# A Nanobody on a HigA-Family Antidote Protein, Edit by Edit

Our target is an addiction module antidote protein of the HigA family, from the Terrabacteria group. HigA proteins are the antitoxin half of a bacterial toxin-antitoxin pair. Structures and binding effects in this talk are computational inferences, not observations, and whether any design really binds is unknown.

Target sequence: MRVPTNRRPPHPGRILRKYFLDNLGIDQQQLANGIGVEYKRINSIVNERRDISEDTALRLAKYFGNTPGFWLNLQSVYNLYKAEQKVREELDKIRTFTVSSCTSEQIESDRITNIDKGDSSILANSPRDD

The binder is a nanobody, numbered sequentially along the chain shown.

Starting design: QVQLVESGGGLVQAGGSLRLSCAASGFYFDLYDAHWYRQAPGKEREWVAAITVILGRTHYADSVKGRFTISRDNAKNTVYLQMNSLKPEDTAVYYCNVGETILYDEPESYWGQGTQVTVSS

The two are predicted to dock like this:
């Protein structure tokens, strides 16, 4: 699933600080002790200087009772946004591979329709009366 | 690409139970709050229950408190609605919805196609 590139997601450290530390009244030293890591690791994450690694994601998930995927998905969304901003012009030059774009006469005429981009028939059933 | 698929609906006698499931794919399900809504024939869609992404807190409409339980299994990308002590007025199409996310200030909303629940007297 692709992250929307026109909206900047928060660094996972902001989510950790706002929704876990501040909301639960847990300071950074308490968290570091609770998950068995150096204070500097927690401080660097919450100040947005350090990524959440797989090791850290496992420890946070155990401590807070959620999943490692929660933390890793936050990190992935942030990283993909930043990466796409850096390479957007190069990505715009890449053409999506399809069998039908091949010009060789040696290729059989079987056509592969690209996976439908979802003409959003599913989304068209999403009511907007909330 | 994004899909929410409800299942588990059916016909049940009053006082009975059903468990609805909503399987999610094509997005980071564990970063979204999840909801159940329902719509009876000729009525407006009404909110039933919610479970938050932060700490899994649950919320219920007054009409279902004590009878319905929402839960989620993020490893299976699935949200559930356990419905006990069903009444004929619970008859409706039940919809799964994800809307609010911690990723963005503006909510994104995705809906399933719904599953019919019919409670006979």
């Amino acid at each position: 699933m692709r992250v929307p590139t026109n909206r900047r997601p928060p660094h996972p450290g902001r989510i950790l600080r706002k929704y876990f530390l501040d909301n639960l009244g847990i300071d950074q030293q308490q968290l570091a002790n609770g998950i068995g890591v150096e204070y500097k690791r927690i401080n660097s994450i919450v100040n947005e200087r350090r990524d959440i690694s797989e090791d850290t994601a496992l420890r946070l998930a155990k401590y807070f009772g959620n999943t490692p995927g929660f933390w890793l998905n936050l990190q992935s969304v942030y990283n993909l946004y930043k990466a796409e901003q850096k390479v957007r012009e190069e990505l715009d030059k890449i053409r999506t591979f399809t069998v039908s774009s091949c010009t060789s006469e040696q290729i059989e005429s079987d056509r592969i329709t690209n996976i439908d981009k979802g003409d959003s028939s599913i989304l068209a059933n999403s009511p907007r009366d909330d | 690409q994004v899909q929410l698929v409800e299942s588990g609906g059916g016909l049940v006698q009053a006082g009975g139970s059903l468990r609805l499931s909503c399987a999610a794919s094509g997005f980071y399900f564990d970063l979204y709050d999840a909801h159940w809504y329902r719509q009876a024939p000729g009525k407006e869609r009404e909110w039933v229950a919610a479970i938050t992404v932060i700490l899994g807190r649950t919320h219920y409409a007054d009409s279902v408190k004590g009878r319905f339980t929402i839960s989620r299994d993020n490893a299976k990308n699935t949200v559930y609605l356990q419905m006990n002590s069903l009444k004929p007025e619970d008859t409706a199409v039940y919809y799964c919805n994800v809307g609010e996310t911690i990723l963005y200030d503006e909510p994104e909303s995705y809906w399933g196609q719904g599953t019919q629940v019919t409670v006979s007297s």

Look first at how it sits. CDR1 and CDR2 lie over the target's helices: Tyr28 against Asn73 and Val77, Leu31 against Phe70, Asn73 and Leu74, Val53 on Phe70, Ile54 on Tyr19 and Phe20, and Leu55 on Leu24. The side chain of Asp30 hydrogen-bonds to Asn73 and to the backbone of Phe70. In CDR3, Ile102 meets Ile15, Phe70 and Leu74, and Leu103 meets Val77. Tyr104 covers Pro4, Arg7 and Pro9 in the target's N-terminal loop, and Glu108 forms a salt bridge with Arg7. This is our first working design, and each design below edits the working design of its moment.

## Gly26Ser, Tyr28Trp, Asn97Asp

Following Gly26Ser, Tyr28Trp and Asn97Asp, the target is predicted to be bound worse than by the working design. Gly26 only grazes the target's Met1, and Asn97 has no steady contact. Tyr28 is the real contact here, on Asn73 and Val77. Tryptophan is larger and may not fit that spot, but the model gives no trustworthy placement for the new side chains. The working design stays.

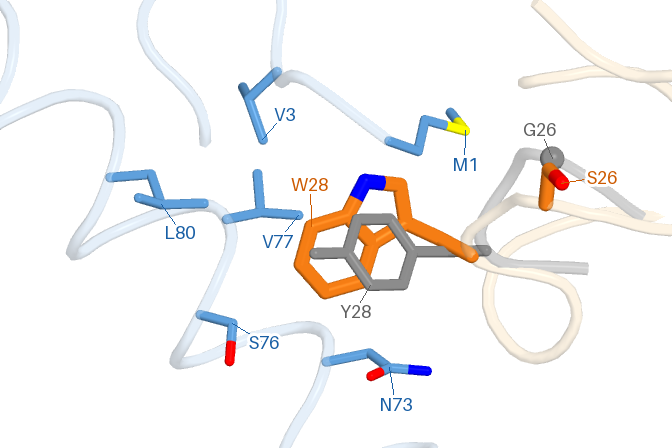
Close-up of Tyr28Trp and Gly26Ser laid onto the earlier design's pose, near the target's Met1, Asn73 and Val77; old side chains are gray, new ones orange and target residues blue. Throughout, dashed lines are the polar contacts of just the one model drawn; the discussion ignores those that don't recur across predictions.

## Gly26Glu, Tyr28Arg, Val53Arg

Once Gly26Glu, Tyr28Arg and Val53Arg are in the sequence, predicted affinity is far lower. Tyr28 had rested on Asn73 and Val77, and Val53 on the target's Phe70. Where the arginines go is unresolved. A likely reason is that charge replaces uncharged surface beside Val77 and Phe70. Nothing is carried forward.

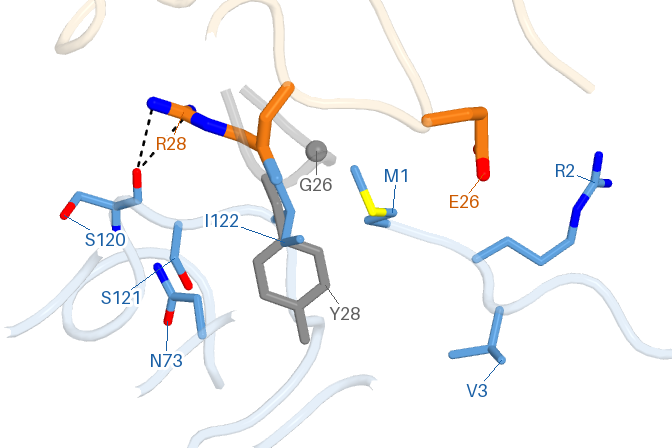
Close-up of Tyr28Arg and Gly26Glu, with the target's Met1, Arg2, Val3 and Asn73 among the residues drawn.

## Gly26Leu, Tyr28Glu, Leu55Met

Predicted affinity annotation for Gly26Leu, Tyr28Glu and Leu55Met: decline from the working design. Leu55 had sat on the target's Leu24, and methionine is also nonpolar, so that edit looks mild on paper. Tyr28Glu is more drastic, probably trading an aromatic ring for a negative charge beside Val77. The new contacts can't be read with confidence, and the working design is unchanged.

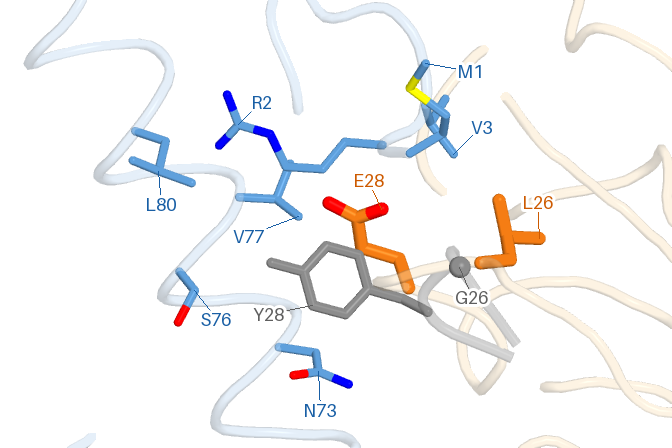
Close-up of Tyr28Glu and Gly26Leu, with the target's Met1, Asn73 and Val77 among the residues drawn.

## Leu31Tyr, Ile102Leu, Tyr104Asn

The model says Leu31Tyr, Ile102Leu and Tyr104Asn badly weaken the interface with the target. All three positions were in contact: Leu31 on Phe70, Asn73 and Leu74; Ile102 on Ile15, Phe70 and Leu74; Tyr104 on Pro4, Arg7 and Pro9. Asparagine is small and polar, so it probably can't replace the tyrosine ring against those prolines. How much each edit costs stays open, and we keep the working design.

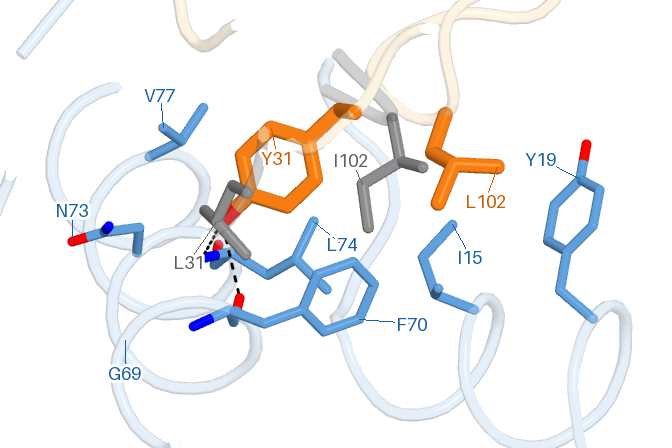
Close-up of Ile102Leu and Leu31Tyr, with the target's Ile15, Phe70, Asn73 and Leu74 among the residues drawn.

## Gly26Ser, Leu103Thr, Ser109Asp

The variant with Gly26Ser, Leu103Thr and Ser109Asp is thought to leave this binder far less able to bind the target. Ser109 had no steady contact and Gly26 only a faint one, while Leu103 lay against the target's Val77. Threonine is smaller and more polar, which may suit Val77 less well. That alone needn't account for so large a predicted drop, and the new pose is too uncertain to say more. The edits are dropped.

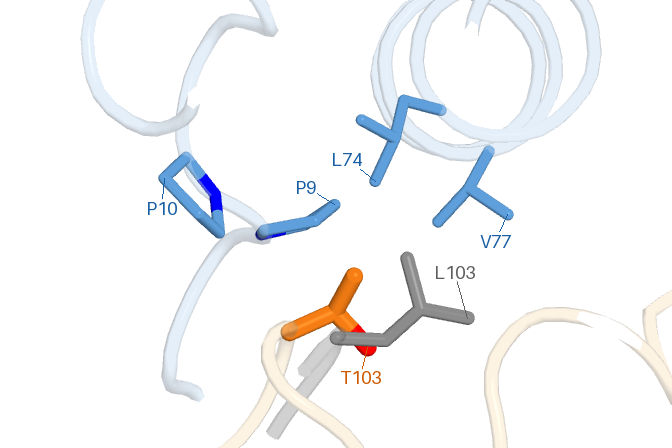
Close-up of Leu103Thr, with the target's Pro9, Pro10, Leu74 and Val77.

## Phe27Lys, Val53Leu, Ser109Gly

Following Phe27Lys, Val53Leu and Ser109Gly, the target is predicted to be bound far worse than by the working design. Phe27 had only brushed Met1, Val53 had sat on Phe70, and Ser109 had touched nothing steadily. Val53Leu keeps the side chain nonpolar; Phe27Lys swaps an aromatic for a positive charge, perhaps the harsher change. Still, such modest old contacts don't explain the size of the drop. The working design stands.

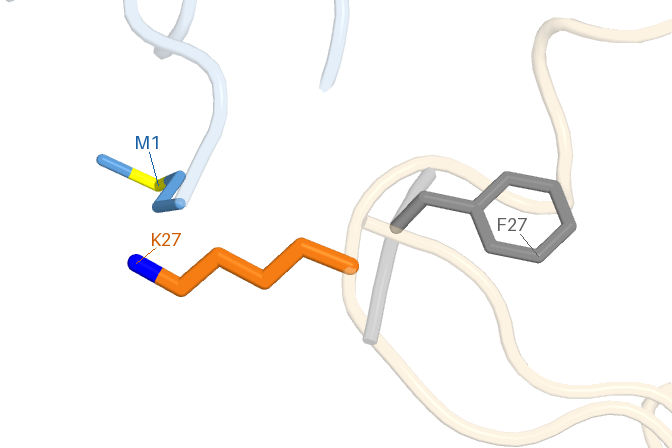
Close-up of Phe27Lys beside the target's Met1.

## Leu31Tyr, Glu108Arg, Tyr110His

Once Leu31Tyr, Glu108Arg and Tyr110His are in the sequence, predicted affinity is lower. Leu31 had contacted Phe70, Asn73 and Leu74, and Tyr110 had no steady partner. Glu108 had paired with the target's Arg7. Arginine there would set positive against positive, a plausible source of trouble, though no reliable pose confirms it. None of these edits is kept.

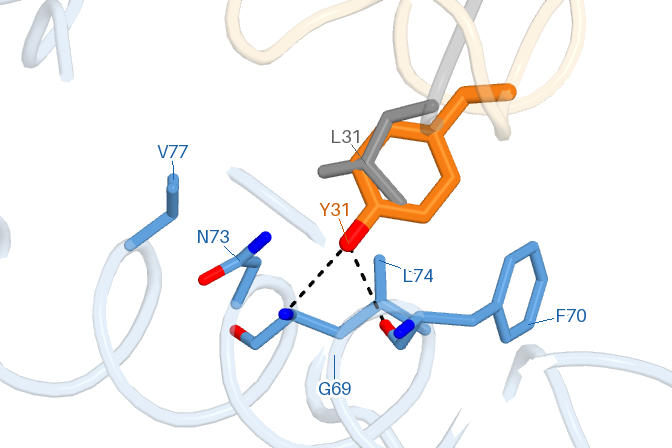
Close-up of Leu31Tyr, with the target's Gly69, Phe70, Asn73, Leu74 and Val77.

## Phe27Leu, Leu103His, Tyr110Trp

Predicted affinity annotation for Phe27Leu, Leu103His and Tyr110Trp: no real departure from the working design. This time the pose is readable, and it shifts. His103 leaves Val77 and instead hydrogen-bonds to and packs against the target's Lys18 and Tyr19. Trp110 lies on Arg2, and Leu27 still only grazes Met1 and Arg2. Elsewhere, Glu100 gains a salt bridge with Arg7 and Tyr104 reaches Pro10, while Ile102 lets go of Phe70. The gains and losses may roughly cancel. The edits are not carried forward.

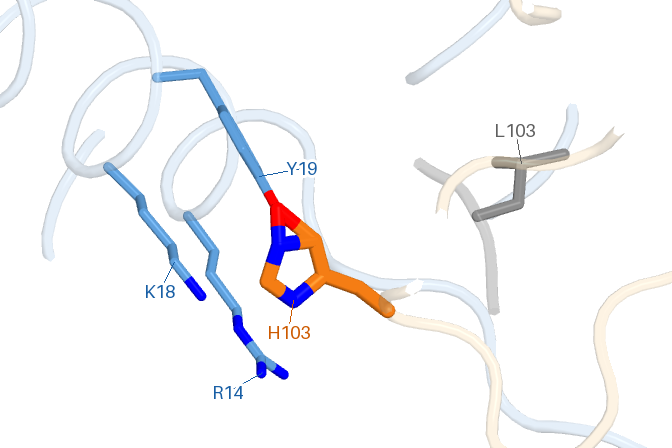
Close-up of Leu103His, with the old binder laid onto the new pose, near the target's Arg14, Lys18 and Tyr19.

## Tyr28Phe, Leu103Phe, Tyr110Asn

The model says Tyr28Phe, Leu103Phe and Tyr110Asn weaken the interface with the target. Tyr28 had held Asn73 and Val77, and Leu103 had held Val77. Both replacements are aromatic and nonpolar, and Tyr110 had no steady contact to lose. So the old contacts don't explain this result, and the new ones aren't dependable. The working design remains.

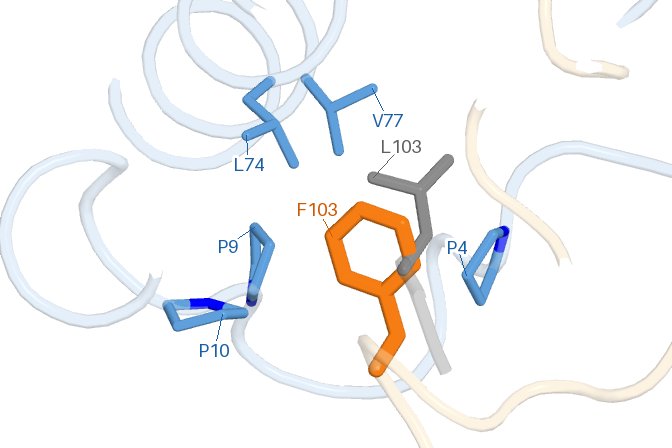
Close-up of Leu103Phe, with the target's Pro4, Pro9, Pro10, Leu74 and Val77.

## Leu31Tyr, Ile54Val, Asn97Lys

The variant with Leu31Tyr, Ile54Val and Asn97Lys is thought to leave this binder about as able to bind the target. The pose shifts again. Tyr31 stays on Phe70 and Leu74, and its side chain hydrogen-bonds to their backbone. Val54 keeps Tyr19 and Phe20, and Lys97 touches nothing steadily. Against that, Asp30 loses its bond to Asn73, Val53 leaves Phe70 and Ile102 leaves Leu74. Tyrosine's added polar contacts may be offset by those losses. We don't carry the edits forward.

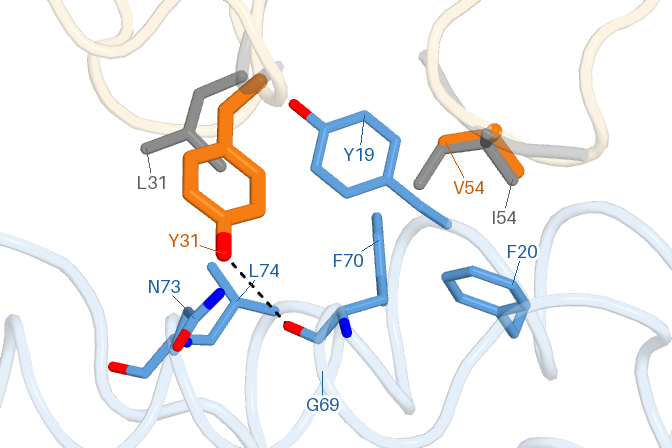
Close-up of Leu31Tyr and Ile54Val, with the old binder laid onto the new pose, near the target's Tyr19, Phe20, Phe70 and Leu74.

## Gly26Val, Tyr28Ile, Leu103Asp

Following Gly26Val, Tyr28Ile and Leu103Asp, the target is predicted to be bound worse than by the working design. Tyr28 and Leu103 had both rested on the target's Val77. Aspartate brings a negative charge to that nonpolar neighbor, a likely mismatch, but the three edits can't be separated and their placement is unclear. The working design is still the starting one.

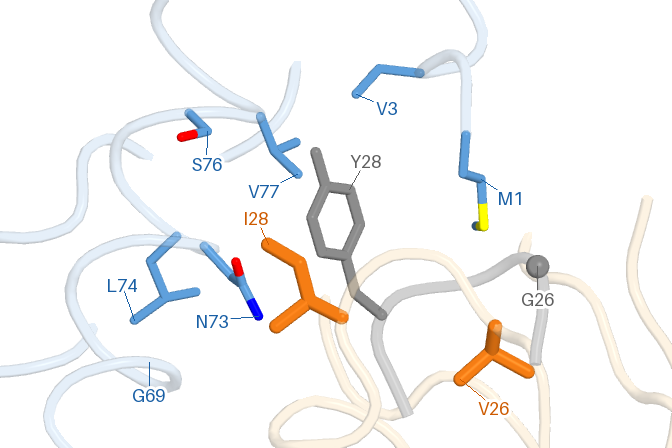
Close-up of Tyr28Ile and Gly26Val laid onto the earlier design's pose, with the target's Met1, Asn73, Leu74 and Val77 among the residues drawn.

## Phe29Leu, Asp30Asn, Leu55Phe

Once Phe29Leu, Asp30Asn and Leu55Phe are in the sequence, predicted affinity is higher. Position 29 has no steady contact before or after. Asn30 keeps the hydrogen bond to Asn73 but gives up the one to the backbone of Phe70. Phe55 moves from Leu24 to the target's Phe20, an aromatic pairing that may help. The pose also shifts: Tyr104's side chain now hydrogen-bonds to the backbone of Arg7, and Asp105 forms a salt bridge with Lys18. In exchange, Val53 leaves Phe70, Ile102 leaves Leu74 and Tyr104 leaves Pro4. No single edit can claim the credit. All three are carried into the new working design.

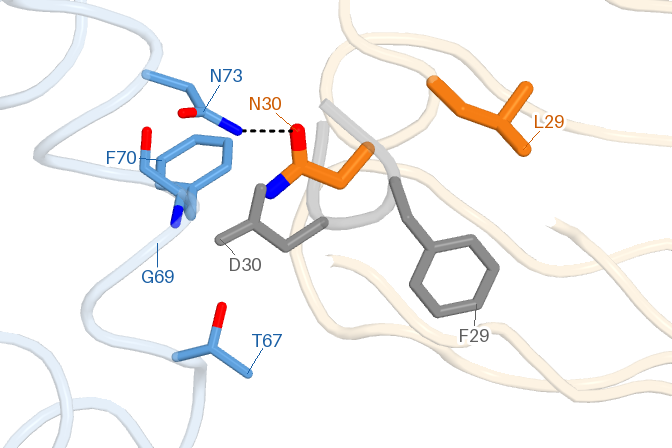
Close-up of Asp30Asn and Phe29Leu, with the target's Thr67, Gly69, Phe70 and Asn73.

## Gly99Glu, Glu100Asp, Tyr110Trp

Predicted affinity annotation for Gly99Glu, Glu100Asp and Tyr110Trp: large improvement over the working design. Glu99 makes no steady contact, and Asp100 only skims the target's Arg7. In the working design Tyr110 already lies on Pro4; Trp110 stays there, and its larger aromatic surface may help. Leu31 also gains Val77, Val53 regains Phe70 and Tyr104 adds Arg8, while Ile102 loses Ile15 and Glu106 loses a salt bridge with Arg7. The edits aren't isolated, so the credit is shared. All three join the working design.

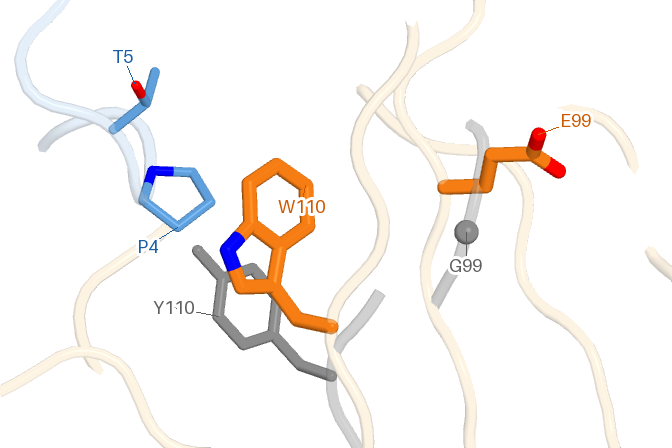
Close-up of Tyr110Trp and Gly99Glu, with the target's Pro4 and Thr5.

## Tyr28Arg, Tyr32Phe, Asp105Leu

The model says Tyr28Arg, Tyr32Phe and Asp105Leu badly weaken the interface with the target. Tyr28 now touches Met1 as well as Asn73 and Val77, Tyr32 sits on Pro4, and Asp105 bridges to both Arg14 and Lys18. Leucine has no charge, so it can't form those salt bridges, a probable part of the cost. The variant's own pose is unreliable, and the working design holds.

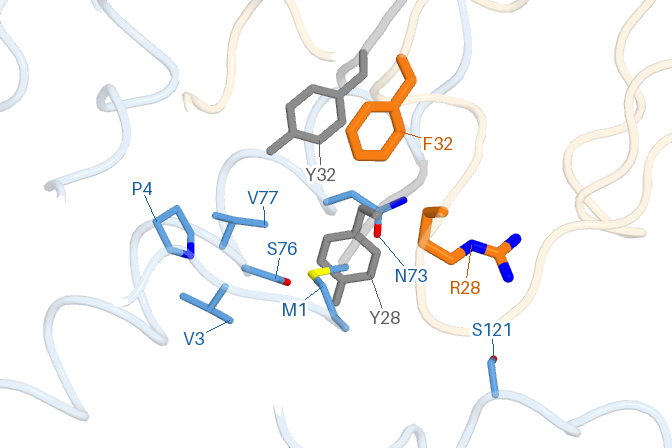
Close-up of Tyr28Arg and Tyr32Phe, with the target's Met1, Pro4, Asn73 and Val77 among the residues drawn.

## Tyr28Thr, Phe55Gly, Glu108Tyr

The variant with Tyr28Thr, Phe55Gly and Glu108Tyr is thought to leave this binder far less able to bind the target. Tyr28 covers Met1, Asn73 and Val77; Phe55 now lies on Phe64; Glu108 pairs with Arg7. The likely trouble is lost side-chain chemistry: threonine has no ring, glycine has almost no side chain, and tyrosine lacks glutamate's charge. The new contacts are unresolved, and the edits are set aside.

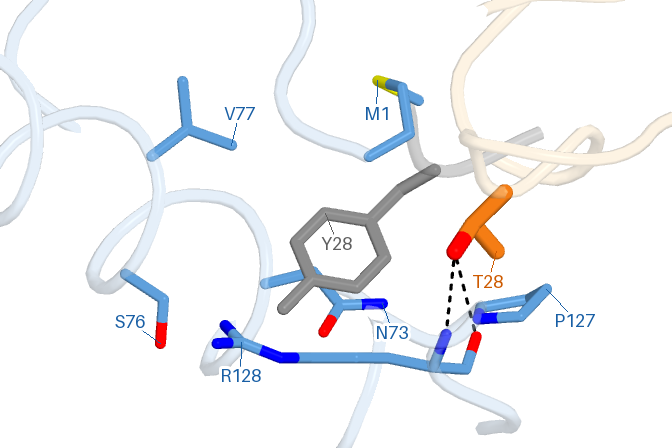
Close-up of Tyr28Thr, with the target's Met1, Asn73, Ser76 and Val77 among the residues drawn.

## The Overall Best

The best design is the start plus Phe29Leu, Asp30Asn, Leu55Phe, Gly99Glu, Glu100Asp and Tyr110Trp. It is predicted to bind far better than the start.

Final design: QVQLVESGGGLVQAGGSLRLSCAASGFYLNLYDAHWYRQAPGKEREWVAAITVIFGRTHYADSVKGRFTISRDNAKNTVYLQMNSLKPEDTAVYYCNVEDTILYDEPESWWGQGTQVTVSS

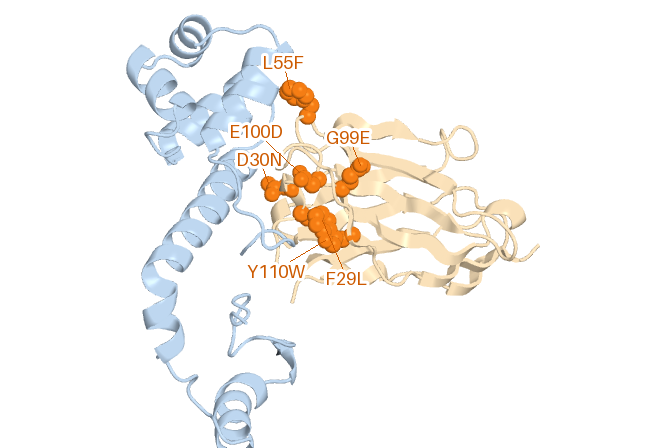
The whole final complex, with the target in pale blue, the binder in pale orange, and side chains that differ from the start as orange spheres.

## What This Target Wants from a Binder

The predictions favor nonpolar and aromatic side chains over the target's helices. Keep Tyr28 on Met1, Asn73 and Val77: every replacement tried, whether aromatic, aliphatic, polar or charged, came in a losing design, though never alone. Val53 and Ile102 suit the ground around Phe70. Ile54 fits Tyr19 and Phe20, and valine seems tolerable there. Leu31 serves well; tyrosine held even once and sat in two losing designs. Phenylalanine at 55 belongs to the best design, but its own share is unproven.

At the N-terminal loop, the predictions favor aromatics against prolines: Tyr104 across Arg7 to Pro10, with Tyr32 and Trp110 on Pro4. Trp110 also appeared in a design that only broke even, so its value may depend on the pose.

The target's basic residues call for acids: Asp105 for Arg14 and Lys18, Glu108 for Arg7. Asn30 adds a hydrogen bond to Asn73.

What to avoid, with the caution that edits always came in threes: charge at 28 or 53, a lost or reversed charge at 105 or 108, and a small polar residue at 104. Position 103 favors leucine, though histidine held even in a shifted pose. Gly26 is best left alone, since every design that changed it was predicted to do worse.